The binder covered one face of the target's N-terminal helix, the loop after it and a helical patch further along the chain. The target was a bifunctional inhibitor/plant lipid transfer protein/seed storage helical domain-containing protein from Mesangiospermae. All structures and binding effects here were computed, not measured.

Target sequence: MAKKNSYYYYTLVGLMVTLLIMVEGTRAGLINLCNMNEDDLSTCKPAVTKPNPVDPPPPACCEVLKKADLSCLCSYKESPMLPALGIDPDLAMGLPPKCNLPLPQSCQGS

Starting minibinder, 91 residues: SDEEEDEKLAKLMIAHIILIIMALGYDVDELVRKEGGSDAATQAEIAIPYAEKVIKEEEERMKKEKKKSKNRVALLENLKNQVELLKDFLN

Predicted starting complex, target first:
Amino acid sequence: MAKKNSYYYYTLVGLMVTLLIMVEGTRAGLINLCNMNEDDLSTCKPAVTKPNPVDPPPPACCEVLKKADLSCLCSYKESPMLPALGIDPDLAMGLPPKCNLPLPQSCQGS
Amino acid sequence: SDEEEDEKLAKLMIAHIILIIMALGYDVDELVRKEGGSDAATQAEIAIPYAEKVIKEEEERMKKEKKKSKNRVALLENLKNQVELLKDFLN
């Protein structure tokens, strides 16, 4: 129990360092995933963050999703990286239908 | 249960490794796709070799650079530490 808490502590400290650098790097343009850059991701974040997600999604969010690789985003569905970034996976998977965009079939079975 | 908590902790460590690699500017989309739906042990078998490759590449880059980015040095040390922590936890 105490040893397991040490793993949690060191991982969380490291994660905080990483996230602080990424915030600075986001302003410098370091993050890209699934055809979405840092600015694109930030437009959608209010719609995928609990407890009070913005609904309907911001119009800017829906515009960036039109160009995003939705199958690629589906690959992140079960990744622990989403909670680490403060993103609710269920809200994220519900986002394309709210923008009148198709949800790839590969996202729907899991 | 302790097994479920261990699984969640291991997956958190792996997620952090992937996040560092992405922050260093590497494309992680393919890595995430390969790991999808797998347990933590399988995810680690994929992520650890990739992370070690990134570490080697970054160390070689830094040997050639006279002026080192403080953020990249911090990310690299963080990556090394997290990889060793994950290996220790799974052992």

## Design 1: M22W

I read M22W as a predicted loss for binding. In helix 1, binder Met22 had rested against target Ile31 and Met81, but the tryptophan variant could not be placed reliably. A rigid ring may not fit where a flexible chain did. The start remained the working design.

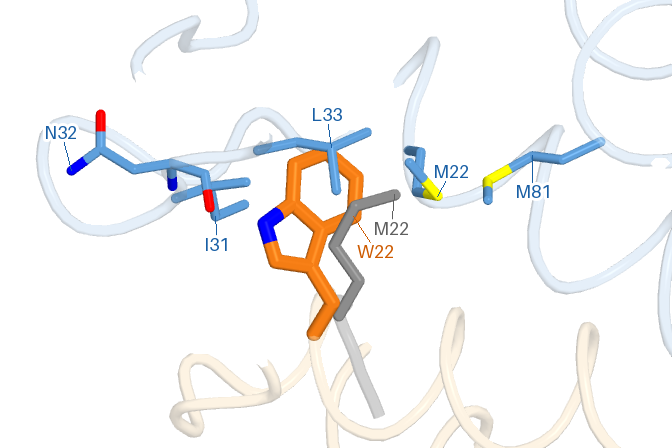
M22W among target Met22, Ile31, Asn32, Leu33 and Met81, with the old side chain gray, the new one orange and target residues blue. The close-ups each come from a single predicted structure, whose polar contacts are dashed; the description keeps to bonds found in a majority of the models.

## Design 2: M13Q

Carrying M13Q, the binder was predicted to bind worse than the working design. Binder Met13 in helix 1 had lain against target Tyr7, and glutamine left the binding geometry uncertain. A polar amide was probably a poorer partner for the aromatic ring, and methionine stayed.

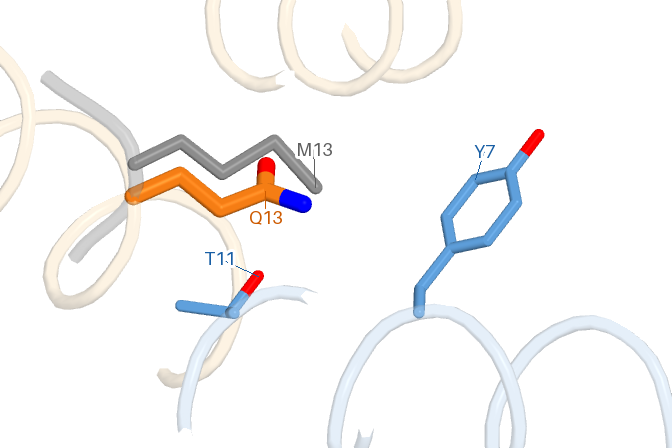
M13Q beside target Tyr7 and Thr11.

## Design 3: L75D

L75D, as modelled, probably made no difference to binding and was not kept. Binder Leu75 in helix 4 had touched target Thr18 and Ile21, while aspartate reached only Ile21. Among other shifts, binder Gln82 moved its hydrogen bond from target Thr11 to the Tyr10 backbone, and binder Leu85 met Tyr10, possibly offsetting the loss.

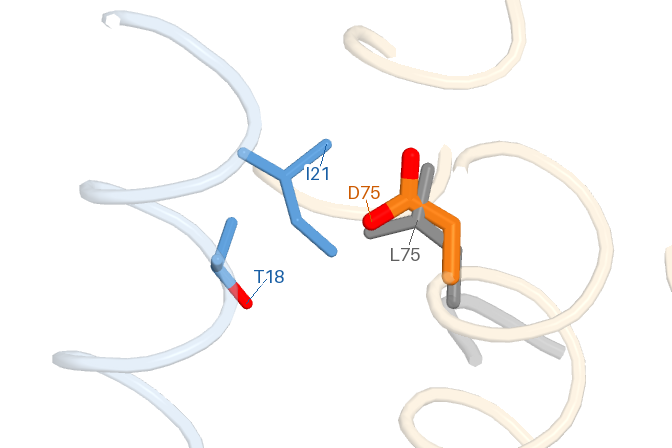
L75D beside target Thr18 and Ile21.

## Design 4: A74S

A74S came out as a computed loss for binding and was dropped. Binder Ala74 in helix 4 had only grazed target Ile21, yet serine gave no dependable complex. So slight a contact did not explain the result, though serine's lower helix propensity may have mattered.

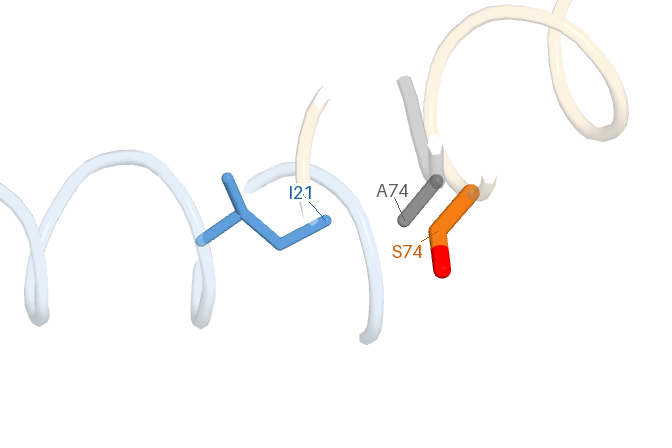
A74S near target Ile21.

## Design 5: D27N

With D27N, the binder was predicted to bind better than the working design. Binder Asp27, in a loop, had made no lasting contact, whereas asparagine hydrogen-bonded to the backbone of target Asn32. An amide can donate a hydrogen bond where a carboxylate cannot, which may explain the gain. Binder Leu85 also picked up target Tyr10. D27N was carried forward.

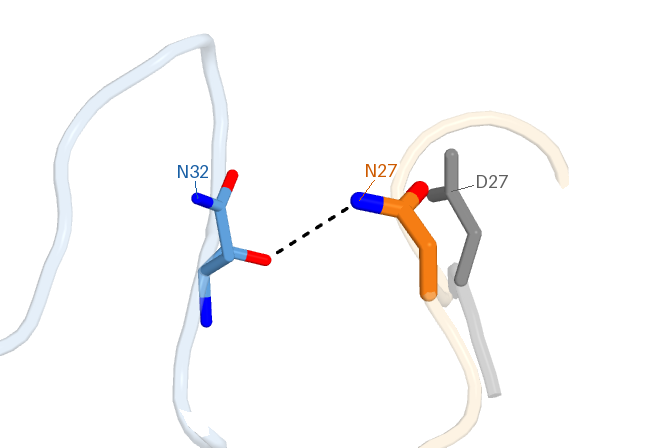
D27N beside target Asn32.

## Design 6: D2E

D2E probably left predicted binding unchanged and was not adopted. Binder Asp2, at the start of helix 1, had brushed target Lys4. Glutamate kept the charge and made only glancing contact with target Met1 and Lys4.

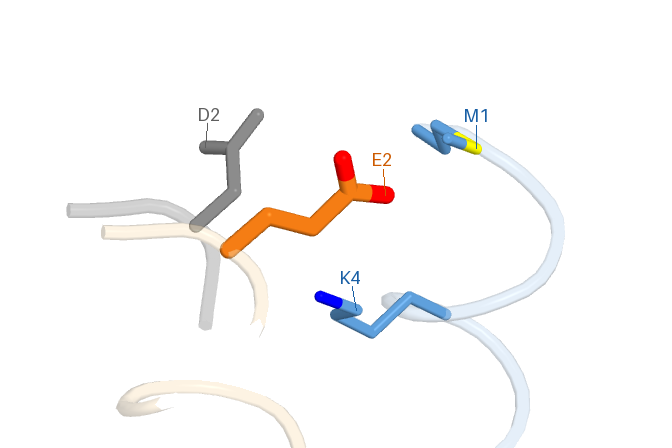
D2E near target Met1 and Lys4.

## Design 7: K11R

As I saw it, K11R was a non-event for modelled binding. At this helix 1 position, both lysine and arginine merely skimmed target Pro80, so exchanging positive side chains presumably altered little. Lysine stayed.

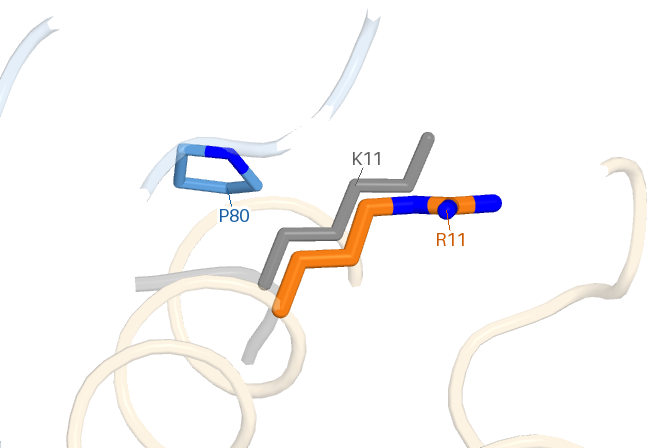
K11R near target Pro80.

## Design 8: I20K

Carrying I20K, the binder was expected to bind worse, and the working design stood. Lysine kept isoleucine's contact from helix 1 to target Thr18. However, binder His16 lost its packing against Thr18 and its hydrogen bond to the target Leu15 backbone, while binder Met13 slid from target Tyr7 to Thr11. The long, charged chain seemed to unsettle its neighbours.

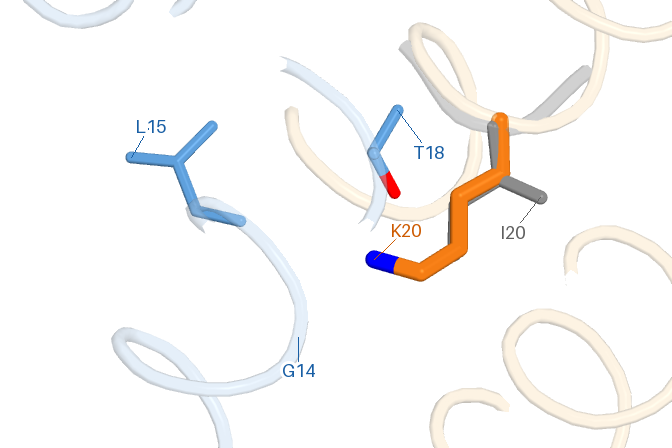
I20K with target Gly14, Leu15 and Thr18.

## Design 9: V32L

V32L severely impaired predicted binding and was discarded. Binder Val32 in helix 2 had nestled against target Ser75 and Tyr76, and leucine yielded no trustworthy arrangement. Both are hydrophobic, so size or shape was the likely problem.

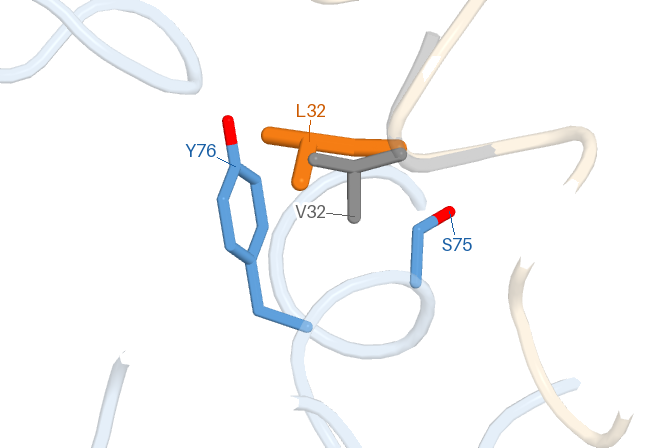
V32L overlaid on the earlier design's pose, with target Ser75 and Tyr76.

## Design 10: M13D

M13D was a large computed loss for binding, so methionine again stayed. With aspartate replacing the binder side chain that had met target Tyr7, the complex could not be modelled with confidence. Glutamine had hurt and a short, charged residue hurt more, suggesting a need for nonpolar contact here.

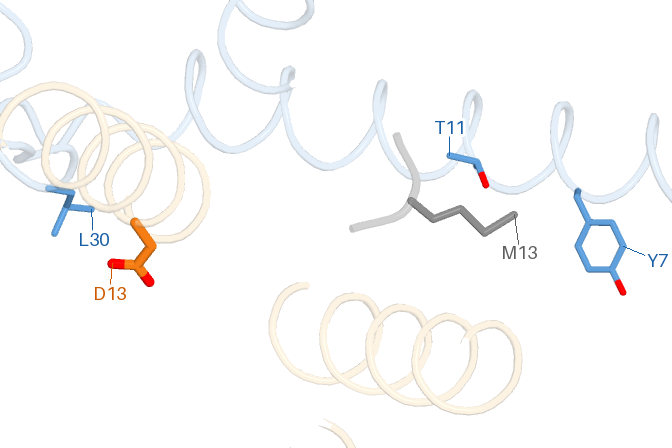
M13D overlaid on the earlier design's pose, with target Tyr7, Thr11 and Leu30.

## Design 11: S38K

Carrying S38K, the binder was predicted to bind better and became the working design. Neither serine nor lysine at this binder loop position held a steady contact with the target, so the contacts did not explain the gain.

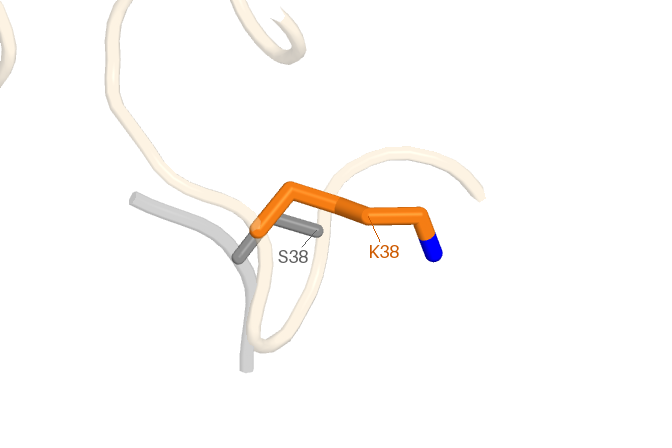
S38K, with no target residue close enough to draw.

## Design 12: N71L

N71L probably made no difference to computed binding and was left out. Binder Asn71 in helix 4 had leaned on target Ile21, and leucine did the same. The extra hydrophobicity brought no evident benefit.

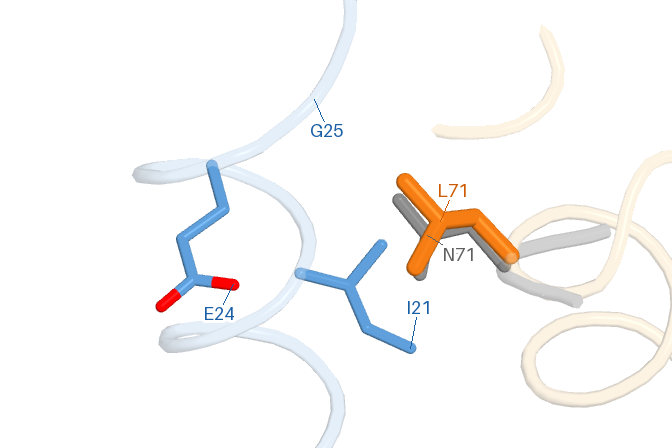
N71L with target Ile21, Glu24 and Gly25.

## Design 13: I18G

I read I18G as a predicted gain for binding, and it joined the working design. Binder Ile18 in helix 1 had pressed against target Met81, which glycine scarcely reached. Reduced contact alone did not explain the gain, although removing bulk may have let the surfaces settle together.

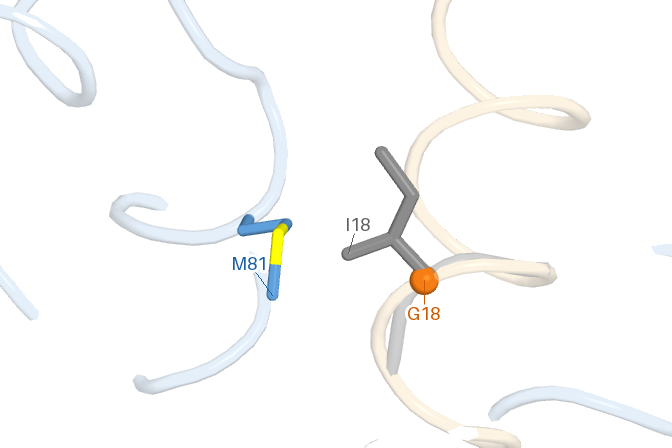
I18G beside target Met81.

## Design 14: L75V

With L75V, the binder was modelled as binding worse, so leucine stayed. Valine retained target Ile21 but lost Thr18. Binder Gln82 lost its hydrogen bond to target Thr11, binder Met13 moved from target Tyr7 to Thr11, and binder Asn27 added a hydrogen bond to target Asn32.

Aspartate had also lost Thr18, in an earlier working design, without penalty. Valine's lack of new contacts with target Tyr10 might account for the difference.

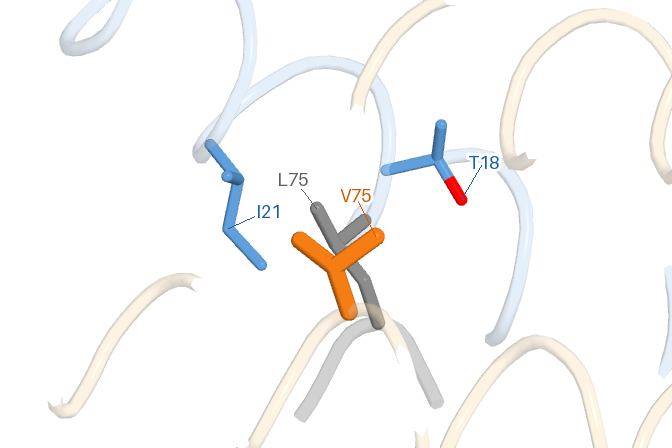
L75V beside target Thr18 and Ile21.

## Design 15: D29P

D29P greatly impaired computed binding and was discarded. Binder Asp29 in helix 2 had sat against target Leu33, Cys34 and Cys72, hydrogen-bonding to the Cys34 backbone and to target Tyr76. The proline variant found no reliable placement. Its ring cannot reproduce a carboxylate's hydrogen bonds and may also have strained the helix.

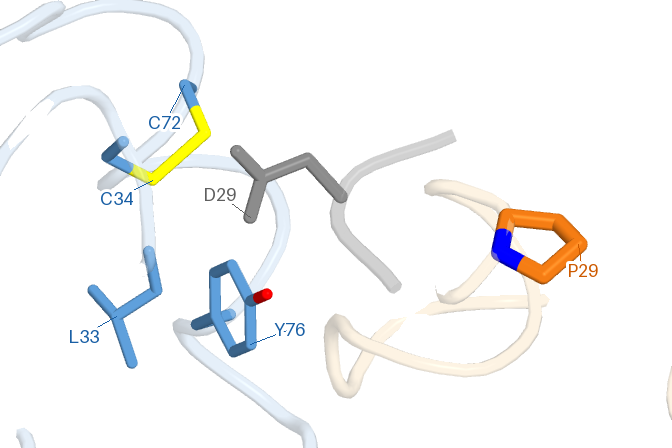
D29P overlaid on the earlier design's pose, with target Leu33, Cys34, Cys72 and Tyr76.

## Design 16: N71K

N71K looked to me like a non-event for predicted binding and was not kept. Binder Asn71 had touched target Ile21 and hydrogen-bonded to target Glu24. Lysine retained only the Ile21 contact, suggesting that the hydrogen bond was dispensable.

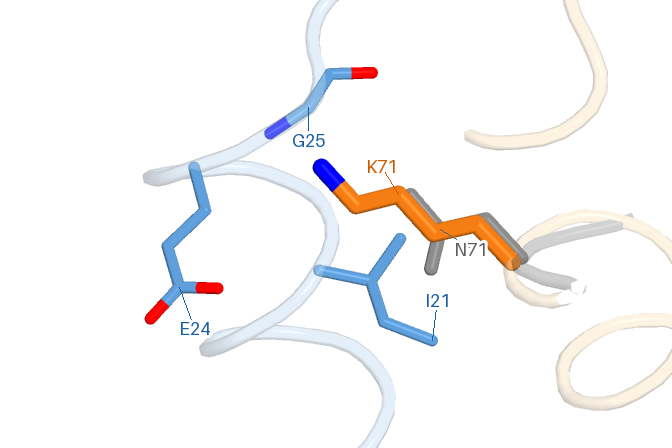
N71K with target Ile21, Glu24 and Gly25.

## Design 17: L9V

Carrying L9V, the binder was expected to bind like the working design, which stayed unchanged. Binder Leu9 in helix 1 had contacted target Tyr8, whereas valine met target Lys4. Binder Leu12 took up Tyr8, binder Asp2 formed a salt bridge with Lys4, and binder Phe89 also reached Lys4, perhaps compensating for the shorter side chain.

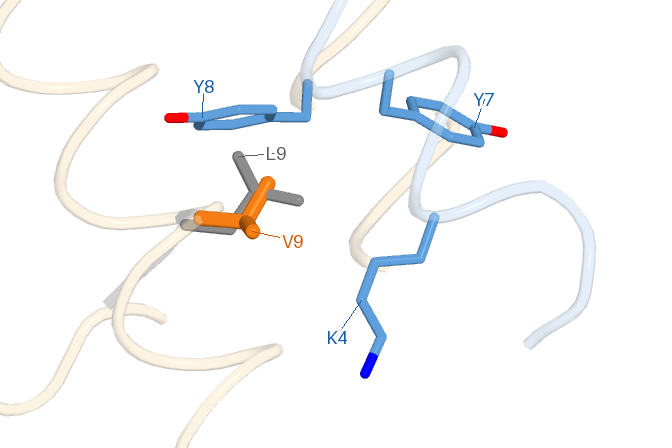
L9V with target Lys4, Tyr7 and Tyr8.

## The final design

The best design of the series carried I18G/D27N/S38K and was predicted to bind far better than the start, with a confidently modelled interface.

Final sequence: SDEEEDEKLAKLMIAHIGLIIMALGYNVDELVRKEGGKDAATQAEIAIPYAEKVIKEEEERMKKEKKKSKNRVALLENLKNQVELLKDFLN

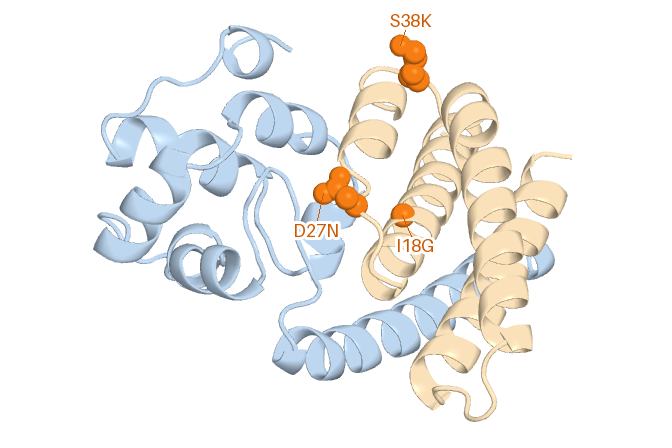
The final complex, with the target pale blue, the binder pale orange and the I18G/D27N/S38K sites as orange spheres.

## What the target wanted

The predictions favored binder helices 1 and 4 lying along the target's N-terminal helix. Binder His16 and Asn78 hydrogen-bonded to target Thr18 and the nearby backbone, while binder Asp6, Gln82 and Asp88 engaged target Lys4, Thr11 and Tyr7, respectively. None of these positions was varied.

Among tested binder positions, the predictions favored nonpolar Met13 and Ile20 against target Tyr7 and Thr18, flexible Met22 by target Ile31, and compact Val32 against target Ser75 and Tyr76. The target loop's backbone suited hydrogen-bonding partners, namely binder Asn27 and Asp29. Binder Gly18, Lys38 and Ala74 were preferred for less clear reasons, and positions 2, 9, 11 and 71 tolerated the mutations tried.

The predictions argued most strongly against aspartate at binder position 13, proline at 29 and leucine at 32. They also disfavored glutamine at 13, lysine at 20, tryptophan at 22, serine at 74 and valine at 75.